# Designing a minibinder against a DJ-1/PfpI family protein

The target is a DJ-1/PfpI family protein from Sphingomonadales, possibly a single domain of it.

Target sequence: MTQIAFLLFPGLTQLDLTGPAQFLSRMPGAKVDLVWKDRQPVMTDAGFAIVPTATFEEICSADVLCVPGGLGVSEVMEDDAAMAWVRAIGGQAAWVTSVCTGSLVLGAAGLLDGYRATTHWAWHH

Starting binder sequence: SSESKEFIRLWLEFMKLLLKYAKEELSSSDSDEPVYVTFVIIFKGKGKSLEVRVTINANDKNWEEEIKKVLEEVLEKIDEFESN

This is the structural model for those sequences.
């Protein structure tokens, strides 16, 4: 089973979440979770809300972290609970992804600087 | 691995969808301004990581060819990454 965790937050661009969720759910054994602080509806930038499938306390690890973009990223970057969760999941996930301004959240979490190990192949930075 | 290749293939299909949507929104305006879409994919394992950052102008007529080139490079690097 591949655990795919999306950060859900107020003001996200819904397509940045629902788009990859739709495509990635086709991986055999994929389980998609939409994760926020509680299970109350989270308003998107499209005038409708999405209900989280889980909370930060319920999702302690994942194989994939996905961070959507949206105007709400500035608030996320100043949110200690959200950022702690992103760092925790991103630090152990095999795949870490973002769409649009979601890369700012990854940057603030220290996930974009890459990890340099003793290896014979190069990486983009 | 076949799982890594499937993940990248599915992500590419989403990228194409998003870029086509972004381009369609621009065709409803008279602006020639670029519409940049950024995707980040980090693959991690064995104490190292492969980071792919790509910023695509949805209004660029060649964006589909550019995405194909990125896919080929990413798949090649994943093979190298997993073969060490």
């Amino acid at each position: 089973m591949t655990q795919i965790a999306f950060l859900l937050f107020p003001g996200l661009t819904q397509l940045d979440l629902t788009g990859p969720a739709q495509f990635l759910s086709r991986m055999p054994g994929a389980k998609v979770d939409l994760v926020w602080k509680d299970r109350q509806p989270v308003m998107t930038d499209a005038g409708f809300a999405i209900v989280p499938t889980a909370t930060f306390e319920e999702i302690c690890s994942a194989d994939v972290l996905c961070v959507p973009g949206g105007l709400g990223v500035s608030e996320v970057m100043e949110d200690d609970a959200a950022m702690a969760w992103v760092r925790a999941i991103g630090g152990q996930a095999a795949w870490v992804t973002s769409v649009c301004t979601g890369s700012l959240v990854l940057g603030a979490a220290g996930l974009l600087d890459g990890y340099r190990a003793t290896t014979h192949w190069a990486w983009h930075h | 691995s076949s799982e890594s290749k499937e993940f990248i293939r599915l992500w590419l299909e989403f990228m194409k969808l998003l870029l086509k949507y972004a381009k369609e929104e621009l065709s409803s305006s008279d602006s020639d301004e670029p519409v940049y879409v950024t995707f980040v994919i980090i693959f991690k394992g064995k104490g190292k990581s492969l980071e792919v950052r790509v910023t695509i102008n949805a209004n660029d007529k060649n964006w589909e060819e550019e995405i194909k080139k990125v896919l080929e490079e990413v798949l090649e690097k994943i093979d190298e990454f997993e073969s060490n």

Every structure and binding outcome here is a computed prediction, with no measurement behind it.

## The first helix and its neighbors

The first variant changes the binder's glutamate 3 to tryptophan and tryptophan 11 to phenylalanine, both in the first helix. Glu3 grazes the target's Met27, while Trp11 lies against its Pro20, Leu24, Thr97 and Val99. Predicted binding is weaker, so the starting design remains the baseline. Trp3 reaches the target's Thr2, Met27 and Trp95, but Phe11 keeps only Thr97. The smaller ring probably underfills this largely nonpolar patch, though either replacement could be responsible.

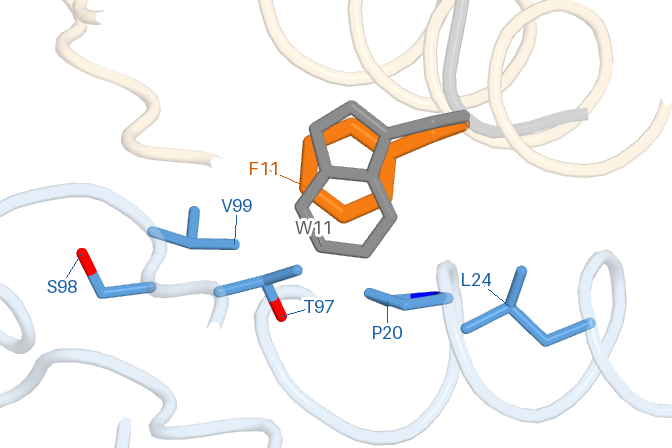
Tryptophan 11 to phenylalanine near the target's Pro20, Leu24, Thr97 and Val99, with the old side chain gray, the new one orange and target residues blue. Each close-up shows one of several predicted models, with close polar atoms joined by dashes; only those that persist from model to model count as bonds in the text.

Next, glutamate 3 to isoleucine is paired with isoleucine 78 to valine in the second helix. The old residues only brush the target, at Met27 and Trp95 respectively. The pair is expected to reduce affinity and is dropped. Both new side chains stay marginal, and the binder's Glu73 and Val74 pick up the target's Trp121, so the contacts do not explain the loss.

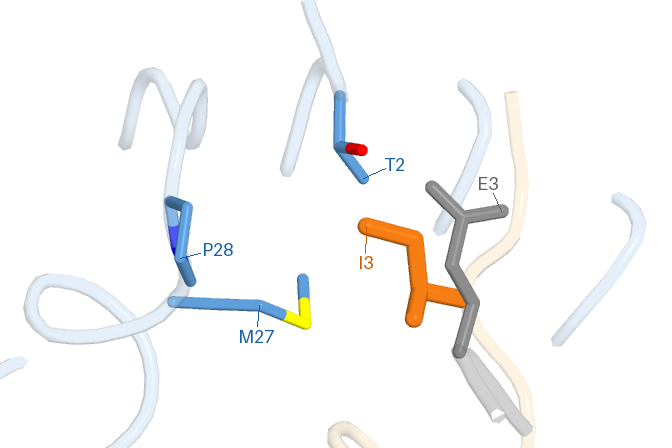
Glutamate 3 to isoleucine beside the target's Thr2, Met27 and Pro28.

## The two strands

Lysine 48 to leucine alters a residue in the binder's second strand that has no consistent target contact. Predicted binding is essentially unchanged, and lysine stays. Leu48 skims the target's Tyr115 and the binder shifts, gaining contacts with the target's Thr119 and Trp121 while losing some with Ala94, Trp95 and Thr97. These may cancel out.

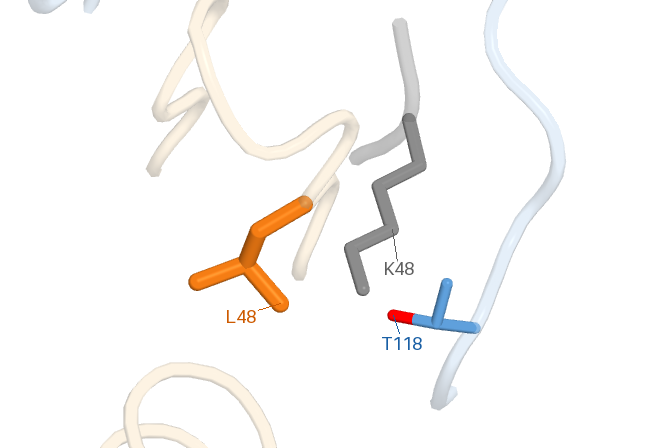
Lysine 48 to leucine near the target's Thr118, with the old binder laid onto the new pose.

In the first strand comes threonine 38 to aspartate. Thr38 forms a backbone hydrogen bond with the target's Cys100. Predicted binding is stronger, and this variant becomes the baseline. Asp38 keeps that bond, packs against Cys100, hydrogen-bonds to the target's Ser103 and forms a salt bridge with its Arg116. A short, negative side chain seems well matched to a site offering both a hydroxyl and a positive charge.

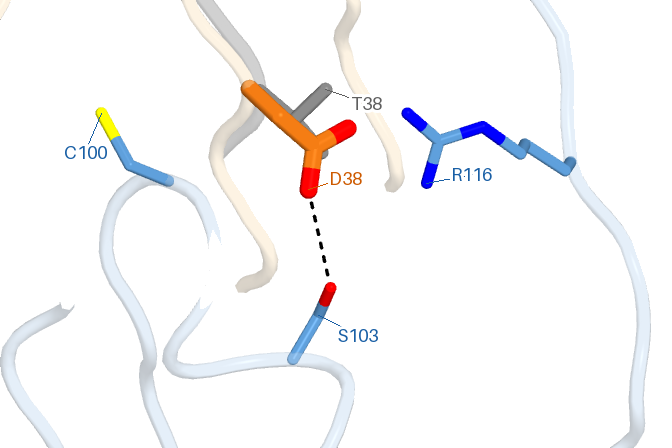
Threonine 38 to aspartate among the target's Cys100, Ser103 and Arg116.

Valine 54 to leucine lengthens a second-strand side chain in glancing contact with the target's Thr119. The replacement is expected to enhance affinity and joins Asp38 in the baseline. Leu54 itself still touches Thr119 only lightly. However, the binder's Lys77 and Ile78 now rest on the target's Trp121 and Trp95, while Ile41 loses the target's Thr97. The benefit may be indirect, with leucine adjusting how the second helix sits.

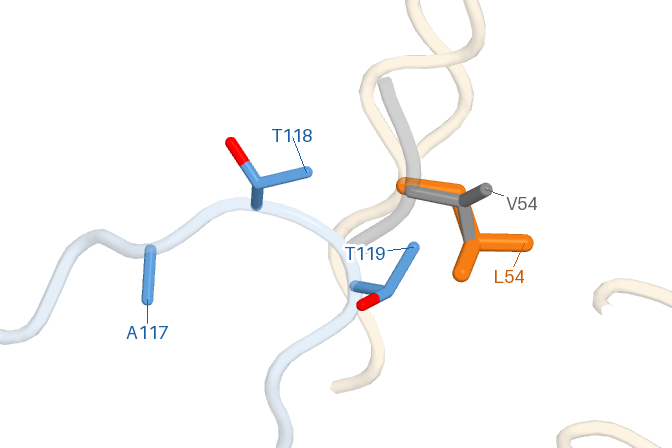
Valine 54 to leucine beside the target's Ala117, Thr118 and Thr119.

## Helix and strand contacts in the target's first hundred or so residues

Leucine 17 to arginine puts a charge on the first helix, where leucine leans on the target's Phe23. Predicted affinity holds steady, and the baseline keeps leucine. Arg17 also lies against Phe23, presumably using the hydrocarbon part of its side chain to do leucine's job.

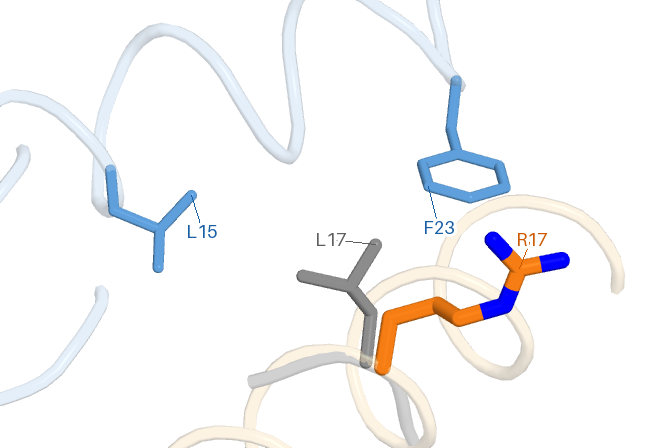
Leucine 17 to arginine with the target's Leu15 and Phe23.

Valine 40 to threonine and isoleucine 41 to glutamine make the first strand more polar. Val40 pairs its backbone with the target's Ser98 and touches Leu106; Ile41 sits on the target's Trp95. Predicted binding is far weaker, and neither is kept. No reliable bound arrangement emerges, so there are no new contacts to read. Burying polar groups against nonpolar surface is a plausible cost, but the two effects cannot be separated.

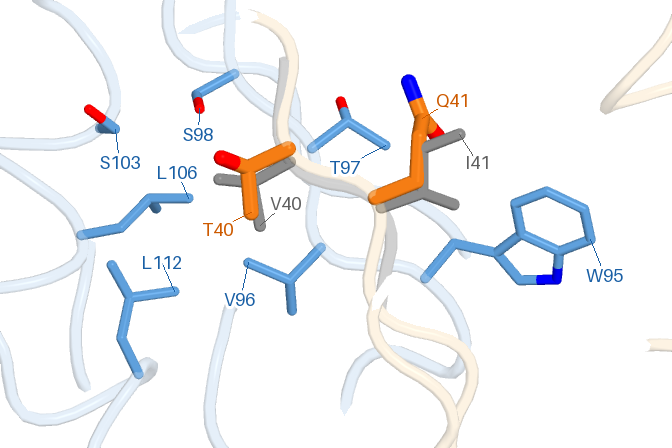
Valine 40 to threonine and isoleucine 41 to glutamine, with the target's Trp95 through Ser98, Ser103, Leu106 and Leu112.

Back in the first helix, tyrosine 21 to proline replaces a ring that rests on the target's Leu15. This is expected to reduce affinity sharply, so tyrosine stays. Pro21 makes no lasting target contact. Proline also lacks the backbone NH that helical hydrogen bonding needs, so it may distort the helix as well.

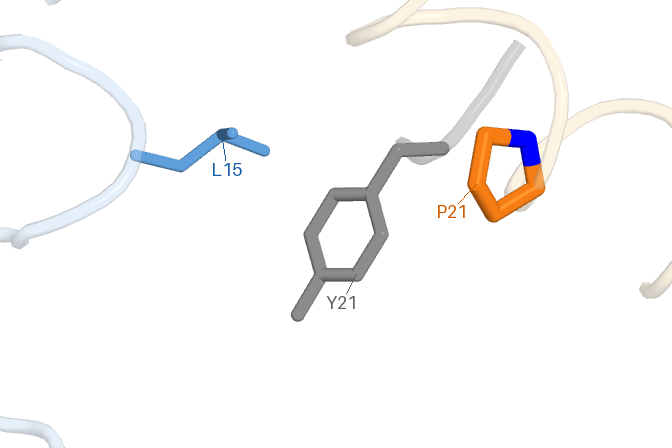
Tyrosine 21 to proline next to the target's Leu15.

## Around the turn between the strands

Lysine 44 to glutamate reverses a charge at the end of the first strand. Lys44 hydrogen-bonds to the backbone of the target's Gly90, and both packs and pairs backbones with its Ala94. Predicted binding is about the same, and the baseline stands. Glu44 loses the Gly90 bond but keeps both Ala94 interactions, suggesting that neither the positive charge nor that bond is essential.

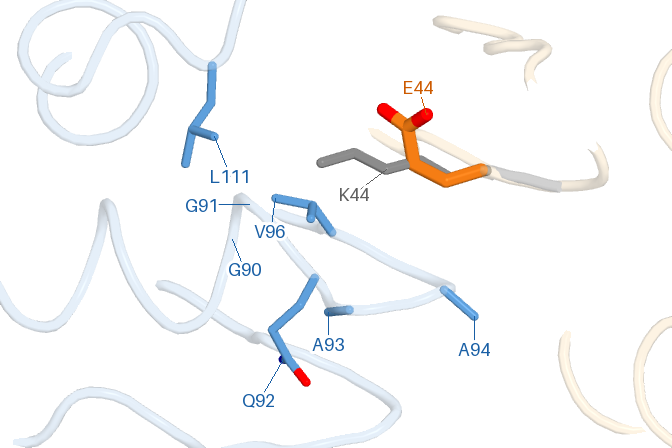
Lysine 44 to glutamate near the target's Gly90 through Ala94.

Glycine 47 to alanine adds a methyl group in the binder's loop, where glycine just reaches the target's His125. Predicted affinity falls, and glycine is retained. Ala47 has no stable target contact, the binder's Glu51 loses the target's Leu112 and Asp113, and Lys77 loses Trp121, although Val70 gains it. Glycine allows backbone angles that alanine disfavors, and the turn may need them to position the second strand.

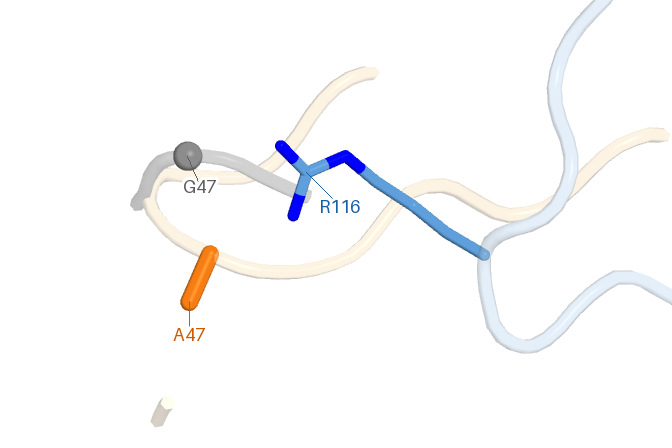
Glycine 47 to alanine, shown with the target's Arg116.

Lysine 44 to glutamine arrives together with valine 70 to isoleucine. Lys44 contacts the target's Gly90 and Ala94 as before, while Val70, in the second helix, has no steady partner. Together they are expected to enhance affinity, and both enter the baseline. Gln44 retains lysine's contacts and adds a hydrogen bond to the backbone of the target's Ala93, while Ile70 brushes its Thr119 and Trp121. The binder's Lys48, Leu50 and Arg53 also gain packing against the target's Trp123, Ala122 and His120, respectively. Extra hydrogen bonding and a closer-fitting second strand could both help; neither replacement can take the credit alone.

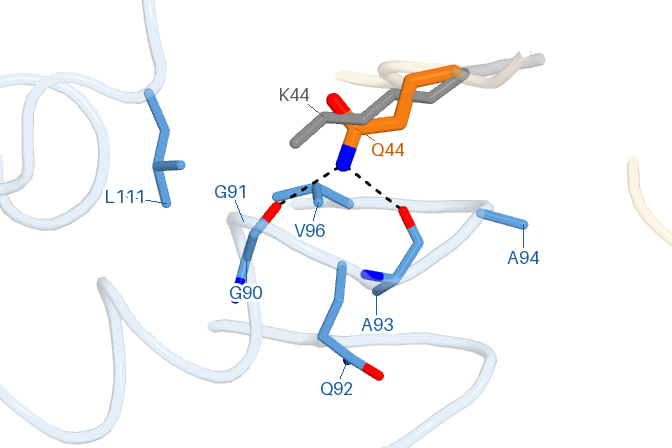
Lysine 44 to glutamine near the target's Gly90, Ala93 and Ala94.

## Aromatic positions on the first helix

Tryptophan 11 to phenylalanine now accompanies isoleucine 56 to leucine in the second strand. Trp11 covers the target's Pro20, Leu24, Thr97 and Val99, and Ile56 grazes its Thr119. Predicted binding is weaker, leaving the baseline as it is. Phe11 again holds only Thr97, and Leu56 loses its slight contact. Seeing the same loss with two different partners points toward a need for the larger ring, although position 11 is never changed alone.

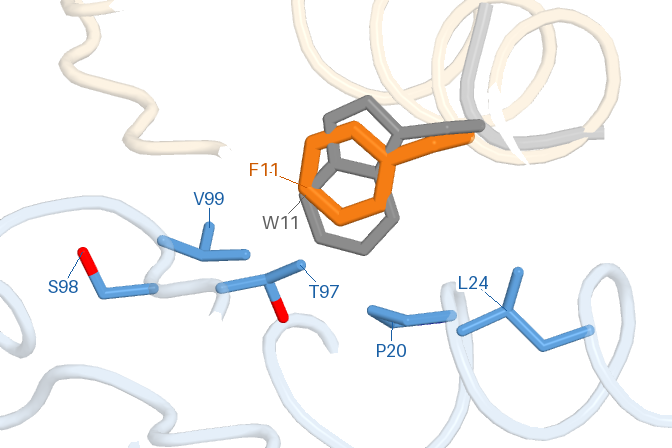
Tryptophan 11 to phenylalanine against the target's Pro20, Leu24, Thr97 and Val99.

Leucine 18 to tyrosine is combined with phenylalanine 43 to histidine in the first strand. Leu18 touches the target's Leu15, and Phe43 its Trp95. Predicted affinity shows no real change, and neither is adopted. Tyr18 extends its reach to the target's Asp16, Val99 and Cys100, hydrogen-bonding to Asp16. His43 stays on Trp95 and bonds to the backbone of the target's Ala94. The binder's Lys48 and Leu50 lose contacts, perhaps offsetting these gains.

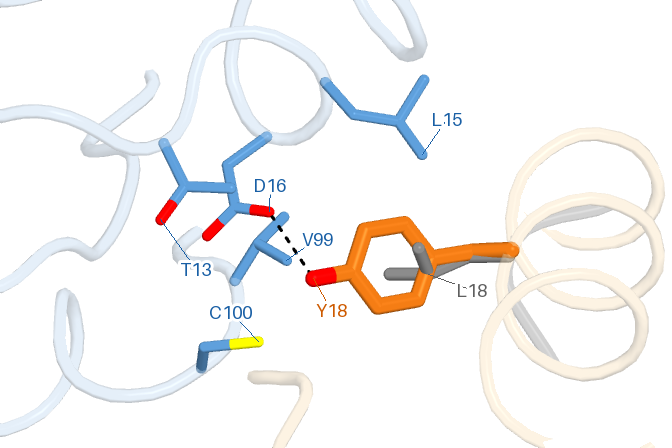
Leucine 18 to tyrosine among the target's Leu15, Asp16, Val99 and Cys100.

The next variant makes leucine 18 to tyrosine alone, again replacing a contact with the target's Leu15. Predicted binding stays level, so leucine remains. Tyr18 makes the same added contacts, but the second strand loses some packing and the binder's Arg53 approaches the target's like-charged Arg116. A richer set of local contacts need not improve the whole interface. Comparing the two variants also suggests that His43 makes little difference.

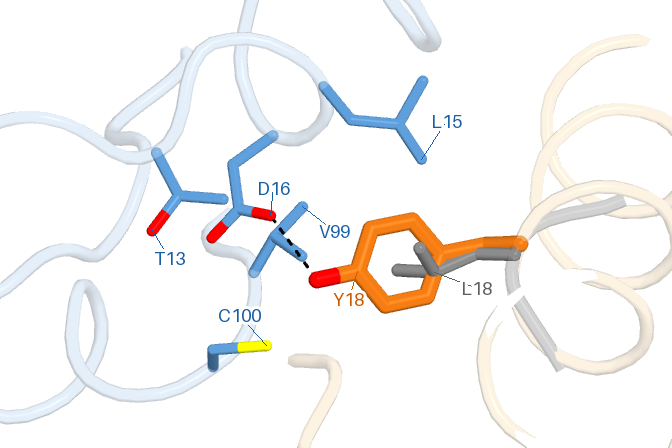
Leucine 18 to tyrosine on its own, with the target's Leu15, Asp16, Val99 and Cys100.

Tyrosine 21 to proline is tried on the current baseline, where tyrosine still lies on the target's Leu15. The replacement is expected to reduce affinity and is set aside. Pro21 once more makes no steady contact. New contacts from the binder's Phe39 to the target's Val99, and from Glu73 to Trp121, apparently cannot make up for the missing ring and possible helix strain.

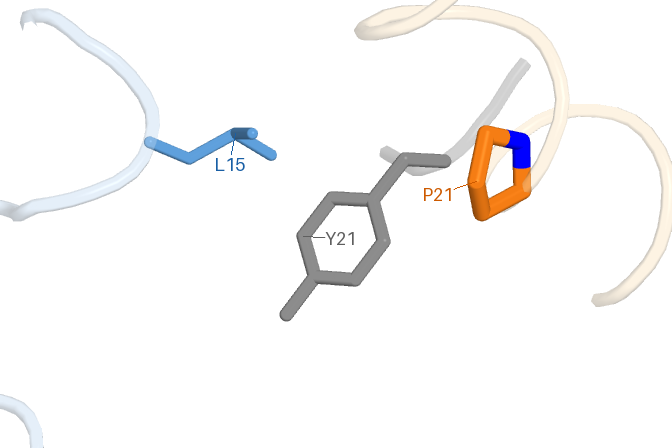
Tyrosine 21 to proline beside the target's Leu15.

## Across the helix and strand faces

Glutamate 13 to tryptophan in the first helix is paired with valine 40 to glutamine. Glu13 touches the target's Phe23, and Val40 contacts its Ser98 and Leu106. Predicted binding is much weaker, and both are discarded. Trp13 gains no partner beyond Phe23. Gln40 keeps the backbone bond to Ser98 but loses Leu106, and the binder's Asp38 no longer packs against the target's Cys100. Both variants with a polar residue at position 40 fare badly, which suggests that it should be nonpolar, though each carries a second replacement.

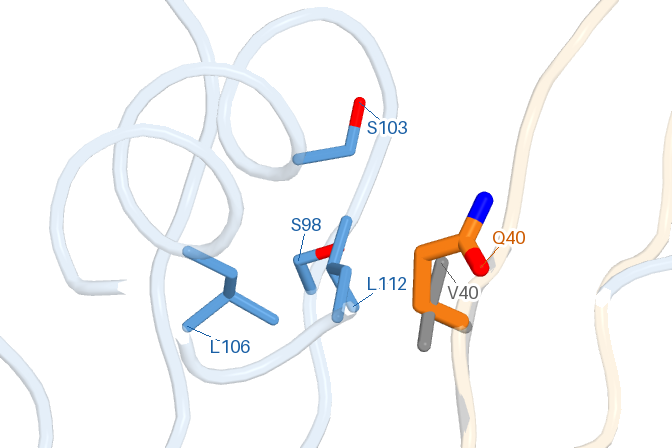
Valine 40 to glutamine near the target's Ser98, Ser103, Leu106 and Leu112.

Leucine 54 to tyrosine enlarges a side chain that, in this baseline, packs against the target's Thr119. Affinity is predicted to drop, so leucine is kept. Tyr54 only skims Thr119, and the binder's Leu50 and Arg53 lose their packing on the target's Ala122 and His120. With leucine outperforming both valine and tyrosine, the position seems to suit a medium-sized aliphatic group.

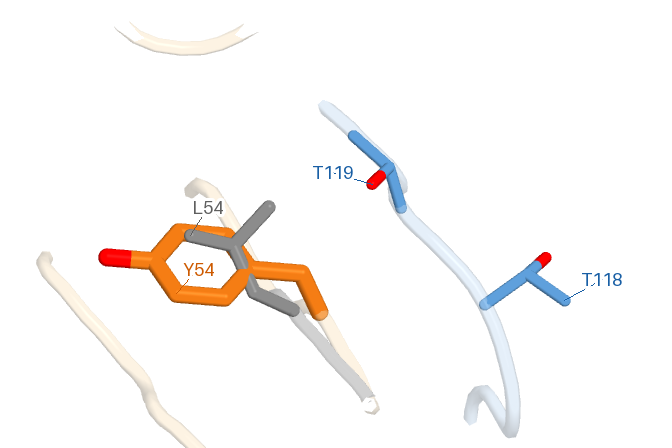
Leucine 54 to tyrosine beside the target's Thr118 and Thr119.

Glutamate 6 to glutamine removes a charge from a first-helix residue resting on the target's Met27. Predicted binding weakens, and the baseline is unchanged. Gln6 still touches Met27, while distant contacts reshuffle: the binder's Ser4, Leu50 and Glu51 lose packing as Phe43, Ser49 and Arg53 gain interactions. The contacts offer no clear explanation.

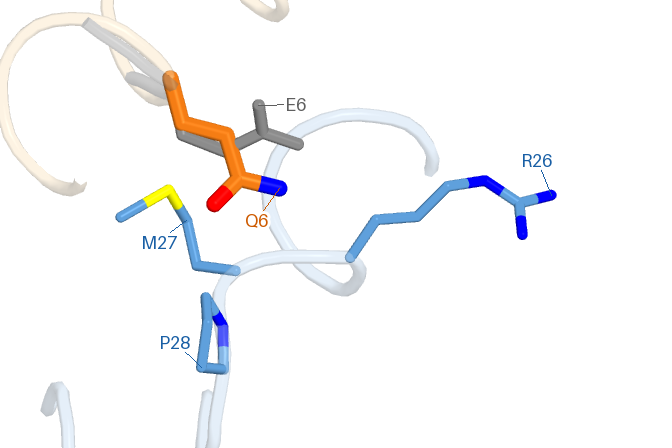
Glutamate 6 to glutamine near the target's Arg26, Met27 and Pro28.

## The whole interface

The best design carries threonine 38 to aspartate, lysine 44 to glutamine, valine 54 to leucine and valine 70 to isoleucine. Its predicted binding is far stronger than the starting design's, and its interface is modelled with confidence.

Final binder sequence: SSESKEFIRLWLEFMKLLLKYAKEELSSSDSDEPVYVDFVIIFQGKGKSLEVRLTINANDKNWEEEIKKILEEVLEKIDEFESN

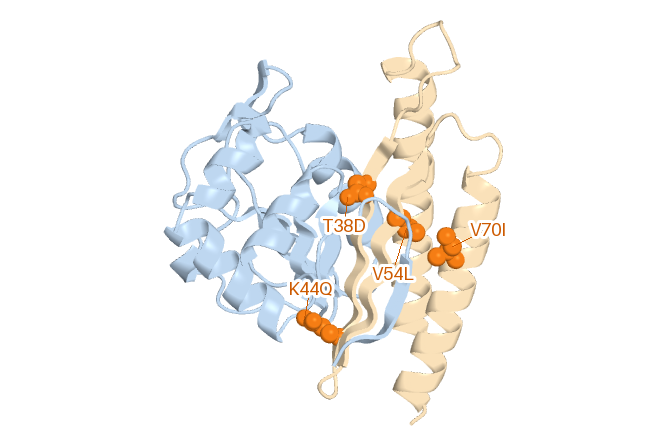
The final complex, with the target pale blue, the binder pale orange and side chains that differ from the start as orange spheres.

The predictions favor a binder whose first helix presents large nonpolar side chains. Phe7, Leu10, Trp11 and Phe14 cover the target's surface around Pro20, Phe23, Leu24, Met27, Thr97 and Val99, and Tyr21 reaches its Leu15. Positions 17 and 18 tolerate arginine and tyrosine, respectively, without predicted gain.

They also favor two strands that pair backbones with the target. Binder positions 38, 40, 42 and 44 follow the target from Cys100 to Ala94, while 49, 51 and 53 follow it from His124 to His120. Aspartate suits position 38, where it bonds to the target's Ser103, although the earlier Arg116 salt bridge is not evident in the final model. Nonpolar residues appear preferable at 40 and 41, facing the target's Leu106 and Trp95. Leucine is favored at 54, and Gln44 and Ile70 are favored as a pair.

The predictions argue against proline at 21, tyrosine at 54, alanine in place of Gly47 and glutamine in place of Glu6. More tentatively, because these replacements always have partners, they discourage shrinking Trp11 or making positions 40 and 41 polar.